Scientist: A tryptophan sits amid this helical site on the lysozyme inhibitor LprI N-terminal domain-containing protein from Candidatus Venteria ishoeyi.

The target is: MTSLVFISTFVLCCQSEVMAGTKPSAVKSKMESCADAVENLEEASDDFLDTVNRVKATIDQPVDEQAELSNKQWQKLITKPRSEAWRKEKDELKAAVKAYQTNCKGITKAIKNMEKPAE

The starting nanobody, numbered sequentially, is: QVQLQESGGGLVQAGGSLRLSCAASGNIFRIIAMGWYRQAPGKERELVAGINDEGDTDYADSVKGRFTISRDNAKNTVYLQMNSLKPEDTAVYYCAVNVQLSRRTSTDSTYWGQGTQVTVSS

A model of the two together, with the target as the first chain:
Amino acid sequence: MTSLVFISTFVLCCQSEVMAGTKPSAVKSKMESCADAVENLEEASDDFLDTVNRVKATIDQPVDEQAELSNKQWQKLITKPRSEAWRKEKDELKAAVKAYQTNCKGITKAIKNMEKPAE
Amino acid sequence: QVQLQESGGGLVQAGGSLRLSCAASGNIFRIIAMGWYRQAPGKERELVAGINDEGDTDYADSVKGRFTISRDNAKNTVYLQMNSLKPEDTAVYYCAVNVQLSRRTSTDSTYWGQGTQVTVSS
């Protein structure tokens, strides 16, 4: 659980040149990009898990080829194999992981840099 | 949980048409399939038509070409357009909806409507 984002402003009294820090607006933009990537990762994970659960349900409750036609027809609609969704969702999950890694890189450093003086 | 609201049944002359509706509401993560079963007196319940979340459909042989199933995913509603009705179509029609209640569970449940009477007179 993220606890706190600290924004510090230091008053510079008589200097003209100080080590530059990361501007708060740039940190906010980075945090927004990271949050978007995390949200997309959650969605991709949920879609993938749904497909896993449907496959597990199919294994646990296979279509009984000896069942009456109505029961077979209904079970077929529920348990249709999802190989194309599996491939698509796997690729989407991989991309979402990559986006998370890219957009959330250096978060600790970005927060620490906010505590340094800026212009 | 899940509530089903059926409508559209009634009395109709042979050759006529009816449109059944069934709307699902409640705490639903995903609707896997929706459809209609029917049961005439003294007979077993049979699937009339079904449609899944990928748009695949299936029909009883006795209704093919006369009945059309469709769904409106925005309203979680399934429709059965019944044309060229025959006295043999007289039955109680039950909406069936298979749902996934939670994102994390592998267990699916089929919910049933209370039934709506369709009577086709000669």
């Amino acid at each position: 659980m993220t606890s706190l984002v600290f924004i510090s402003t230091f008053v510079l009294c008589c200097q003209s040149e100080v080590m530059a820090g990361t501007k708060p607006s740039a940190v906010k933009s980075k945090m927004e990009s990271c949050a978007d990537a995390v949200e997309n990762l959650e969605e991709a994970s949920d879609d993938f898990l749904d497909t896993v659960n449907r496959v597990k349900a199919t294994i646990d409750q296979p279509v009984d080829e000896q069942a009456e036609l109505s029961n077979k027809q209904w079970q077929k609609l529920i348990t249709k194999p999802r190989s194309e969704a599996w491939r698509k969702e796997k690729d989407e999950l991989k991309a979402a992981v990559k986006a998370y890694q890219t957009n959330c890189k250096g978060i600790t450093k970005a927060i620490k840099n906010m505590e340094k003086p800026a212009e | 949980q899940v509530q089903l609201q059926e409508s559209g049944g009634g009395l109709v002359q042979a050759g006529g048409s009816l449109r059944l509706s069934c709307a699902a509401s409640g705490n639903i993560f995903r609707i896997i399939a929706m459809g209609w079963y029917r049961q005439a007196p003294g007979k077993e319940r049979e699937l009339v038509a079904g449609i899944n979340d990928e748009g695949d459909t299936d029909y009883a042989d006795s209704v093919k070409g006369r009945f059309t199933i469709s769904r409106d995913n925005a309203k979680n509603t399934v429709y059965l357009q019944m044309n060229s009705l025959k006295p043999e179509d007289t039955a109680v029609y039950y909406c069936a909806v298979n749902v996934q209640l939670s994102r994390r569970t592998s267990t699916d449940s089929t919910y049933w409507g209370q039934g709506t009477q369709v009577t086709v007179s000669s």

Colleague: That is the target's Trp74, against binder Ala33, Tyr37 and Ala96. Structures and binding effects here are computed estimates, untested by experiment. Mutated residues below are the binder's; the partners they touch are the target's.

Scientist: Gly35 grazes Trp74, and Ser106 rests on Asn53. Is Gly35 to Ile with Ser106 to Gln predicted to bind more strongly?

Colleague: No, more weakly. No reliable pose emerges, and either mutation could be responsible.

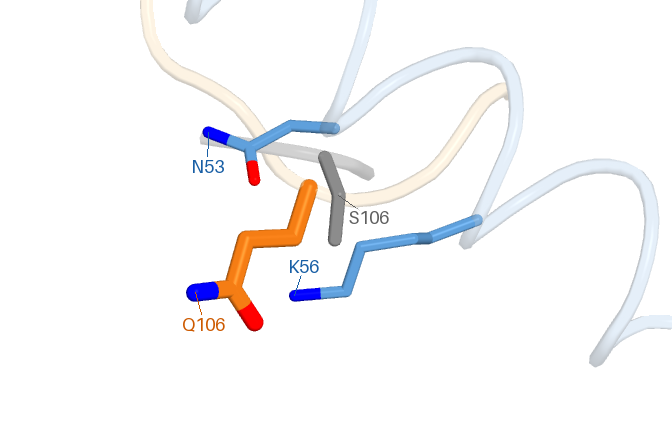
Ser106 to Gln near Asn53 and Lys56, with old side chains gray, new ones orange and target residues blue. In every panel, a dashed line is a polar contact in that particular model; only those that persist from model to model count as bonds in the text.

Scientist: Gly50 brushes Leu77, and Glu54 pairs with Arg82. Does Gly50 to Trp with Glu54 to Asp give a firmer modelled hold?

Colleague: No, a looser one, without a dependable pose. Crowding or the shorter acid could explain it.

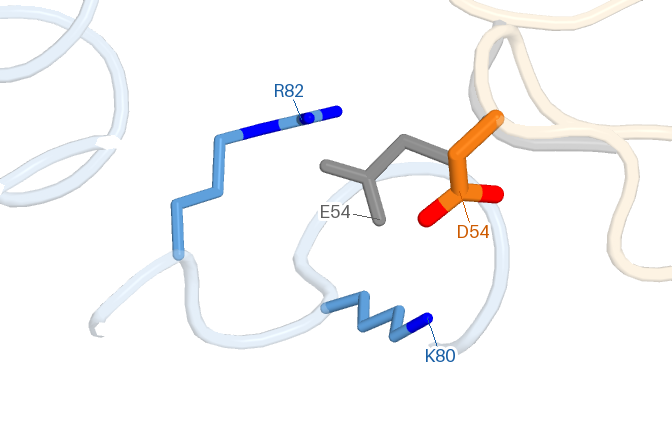
Glu54 to Asp, overlaid on the earlier pose near Lys80 and Arg82.

Scientist: Ile32, in CDR1, lies against Arg54 and Ile78. Is Ile32 to Glu a predicted gain or loss?

Colleague: A large gain, making this the baseline. Glu32 forms salt bridges with Arg54 and Arg82, probably supplying a countercharge that isoleucine cannot.

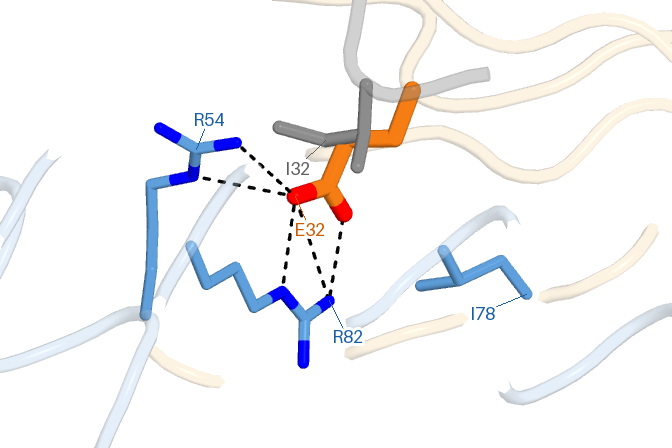
Ile32 to Glu among Arg54, Ile78 and Arg82.

Scientist: Thr105 skims Asn53. Should Thr105 to Gly bind more strongly?

Colleague: No, predicted binding is comparable, so the baseline stays. Glycine makes no steady contact, suggesting the threonine contributes little.

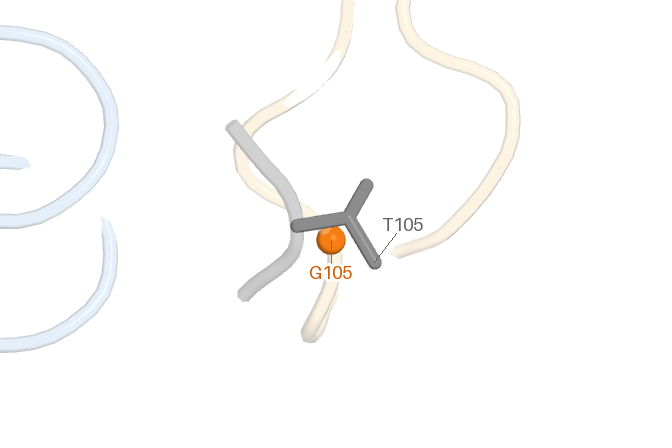
Thr105 to Gly, with no target residue close enough to draw.

Scientist: In CDR3, Gln100 hydrogen-bonds to Asp50 and leans on Arg54, while Ser106 meets Asn53. Does Gln100 to Trp with Ser106 to Asp hold more firmly?

Colleague: Yes, by prediction, and both join Glu32 in the baseline. Trp100 spreads over Asn53, Arg54 and Ala57, while Asp106 only grazes Ala57. Binder Arg103 replaces binder Arg30 in pairing with target Asp50. The broad ring plausibly helps, but neither mutation is isolated.

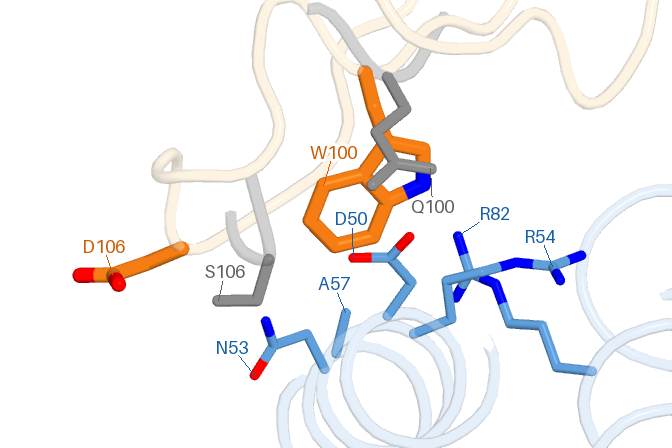
Gln100 to Trp and Ser106 to Asp near Asp50, Asn53, Arg54, Ala57 and Arg82.

Scientist: Asp53 forms a salt bridge with Arg54. Is Asp53 to Ser a gain or loss?

Colleague: A predicted wash, so Asp53 stays. Serine loses the bridge, perhaps harmlessly because Glu32 already serves that arginine.

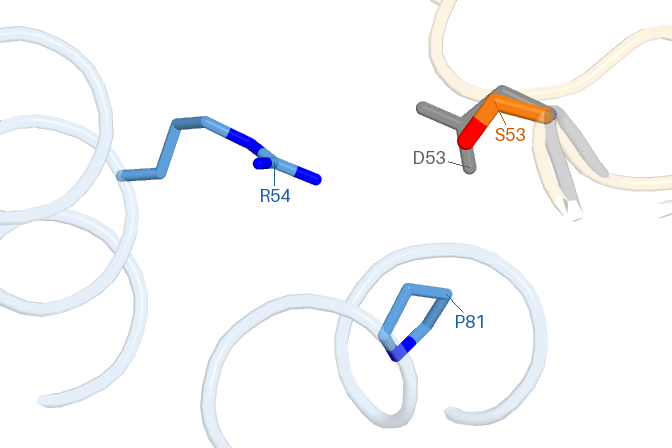
Asp53 to Ser near Arg54 and Pro81.

Scientist: Asp108 pairs with Arg82. Is Asp108 to Asn expected to bind more strongly?

Colleague: No, more weakly. The salt bridge becomes a hydrogen bond. The two side chains are similarly shaped, so charge probably matters here.

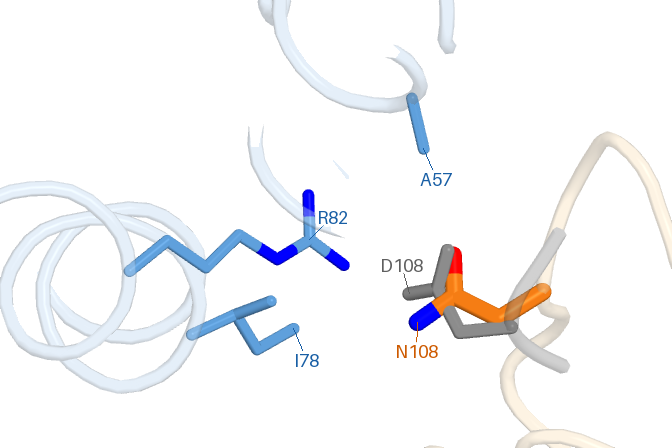
Asp108 to Asn near Ala57, Ile78 and Arg82.

Scientist: Back at CDR2's Gly50, just touching Leu77, does Gly50 to Phe tighten the modelled grip?

Colleague: No, it loosens greatly. The ring reaches Leu69 and Leu77, but the binder shifts, pulling its Ala33 and Tyr37 off target Trp74. There seems to be too little room.

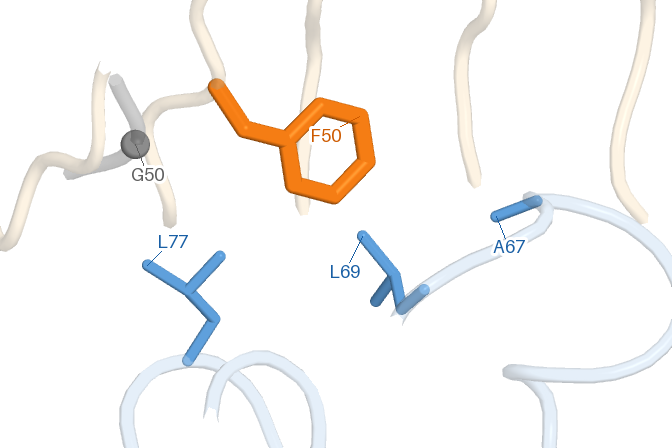
Gly50 to Phe near Ala67, Leu69 and Leu77.

Scientist: And Gly50 to Asp, beside that same leucine: gain or loss?

Colleague: A large predicted loss, with no trustworthy pose. Even a short side chain may crowd this spot, and burying charge is costly.

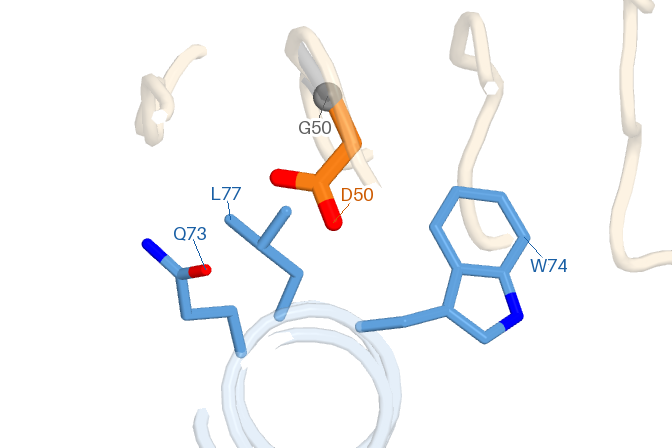
Gly50 to Asp, overlaid on the earlier pose near Gln73, Trp74 and Leu77.

Scientist: Glu32 bridges Arg54 and Arg82. Is Glu32 to Asp predicted to bind more strongly?

Colleague: No, comparably, so Glu32 remains. Aspartate keeps both salt bridges, suggesting charge matters more than length.

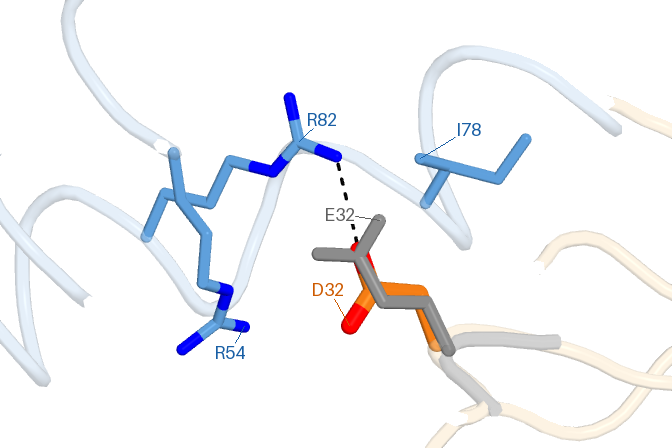
Glu32 to Asp among Arg54, Ile78 and Arg82.

Scientist: Gly35 sits lightly on Trp74, and Thr107 on Ala57. Does Gly35 to Leu with Thr107 to Ser hold more firmly?

Colleague: No, less firmly in the model. Leu35 meets Leu69, Ser107 grazes Ala57 and residues beyond, and the binder slides, losing packing on Trp74. Bulk at 35 is a plausible cause, though it never changes alone.

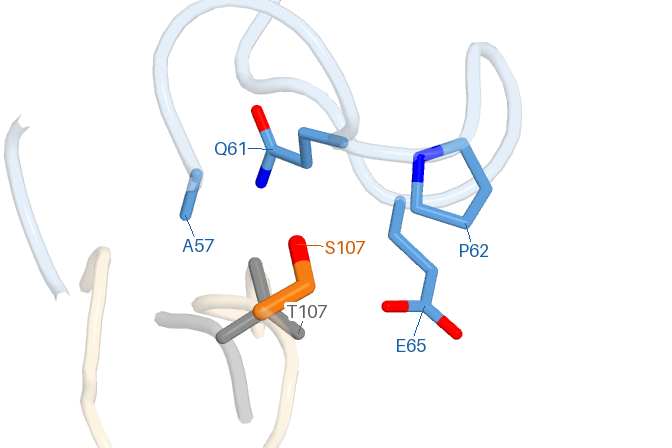
Thr107 to Ser near Ala57, Gln61, Pro62 and Glu65.

Scientist: Is Gly50 to Ile, at that light Leu77 contact, a gain or loss?

Colleague: A large predicted loss, and the pose is uncertain. Isoleucine suits leucine chemically, so space again looks limiting.

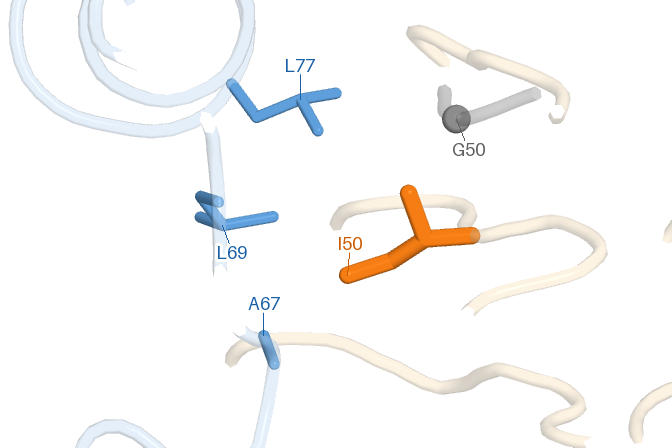
Gly50 to Ile near Ala67, Leu69 and Leu77.

Scientist: Asn52 hydrogen-bonds to Leu77's backbone and contacts Pro81; Asp58 hydrogen-bonds to Gln73 and contacts Leu77. Should Asn52 to His with Asp58 to Gly bind more strongly?

Colleague: No, predicted binding is far weaker, with no convincing pose. Both hydrogen bonds may be lost, but I can't divide the blame.

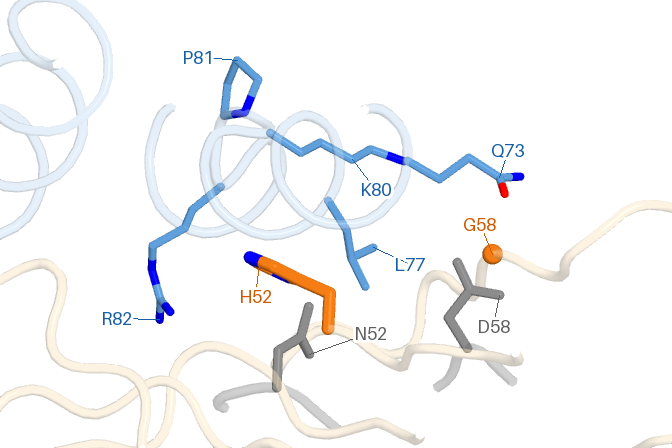
Asn52 to His and Asp58 to Gly near Gln73, Leu77, Lys80, Pro81 and Arg82.

Scientist: Does Gly50 to Arg, where glycine brushes Leu77, firm up the modelled hold?

Colleague: No, it weakens sharply, leaving no reliable pose. Aromatic, aliphatic, acidic and basic replacements all fare badly, which points to size.

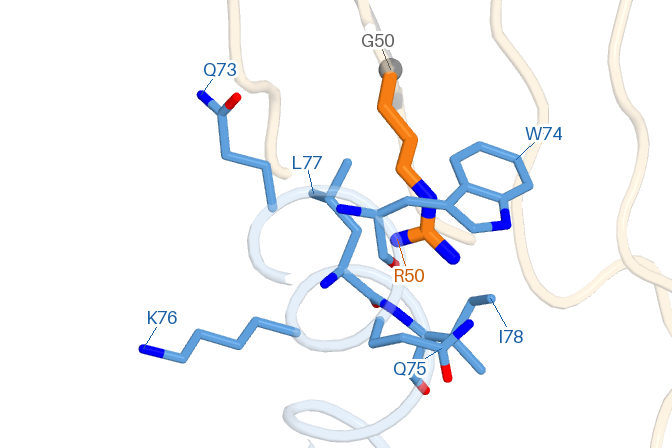
Gly50 to Arg, overlaid on the earlier pose beside Gln73 through Ile78.

Scientist: Glu32 engages both arginines, and Thr110 grazes Trp74. Is Glu32 to Ile with Thr110 to Asp a gain or loss?

Colleague: A large predicted loss, without a dependable pose. Undoing the helpful Glu32 mutation probably hurts, and charge beside Trp74 may too.

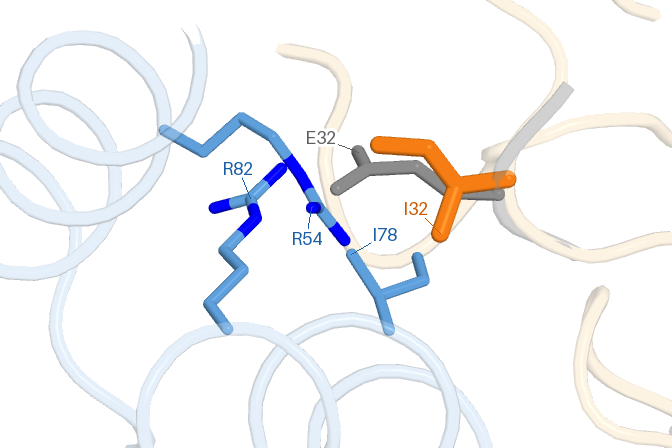
Glu32 to Ile, overlaid on the earlier pose among Arg54, Ile78 and Arg82.

Scientist: Tyr59's backbone hydrogen-bonds to Gln73. Is Tyr59 to Asp expected to bind more strongly?

Colleague: No, comparably, so Tyr59 stays. The bond survives, presumably because it doesn't use the side chain.

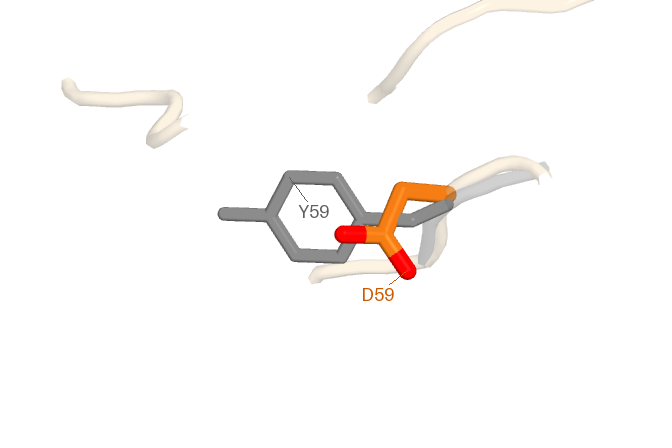
Tyr59 to Asp, with no target residue close enough to draw.

Scientist: Asn52 touches Pro81 and bonds to Leu77's backbone. Does Asn52 to Asp hold more firmly?

Colleague: No, far less firmly by prediction, and no credible pose appears. Asparagine's amide likely donates a hydrogen bond to the backbone carbonyl, which charged aspartate cannot do.

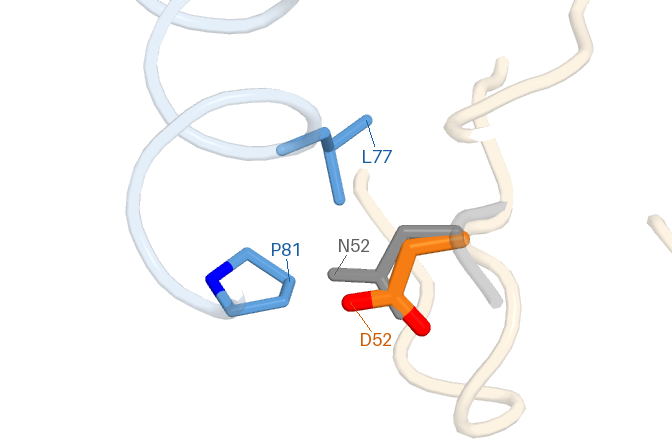
Asn52 to Asp, overlaid on the earlier pose near Leu77 and Pro81.

Scientist: Which design comes out best?

Colleague: The one carrying Ile32 to Glu, Gln100 to Trp and Ser106 to Asp. It is predicted to bind far better than the start, with moderate confidence in its interface.

Its sequence is: QVQLQESGGGLVQAGGSLRLSCAASGNIFRIEAMGWYRQAPGKERELVAGINDEGDTDYADSVKGRFTISRDNAKNTVYLQMNSLKPEDTAVYYCAVNVWLSRRTDTDSTYWGQGTQVTVSS

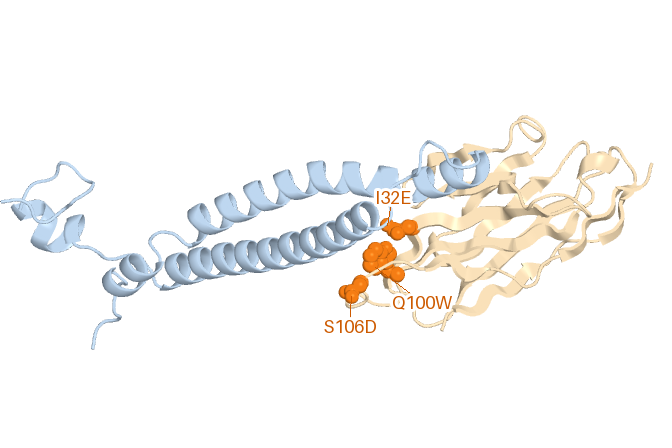
The final complex, target pale blue and binder pale orange, with changed side chains as orange spheres.

Scientist: So what does this target want?

Colleague: The predictions favor acids facing its Arg54 and Arg82: Glu or Asp at binder position 32, and Asp at 108. They favor keeping binder Ala33, Tyr37, Leu47 and Ala96 around target Trp74, and Asn52's amide at Leu77's backbone. Less certainly, they favor a broad aromatic at binder 100 and Asp58's bond to target Gln73. Binder positions 53, 59 and 105 look tolerant. Avoid neutralizing binder 32 or 108, making 52 acidic, or enlarging Gly50 and probably Gly35, where added bulk can displace the binder from Trp74.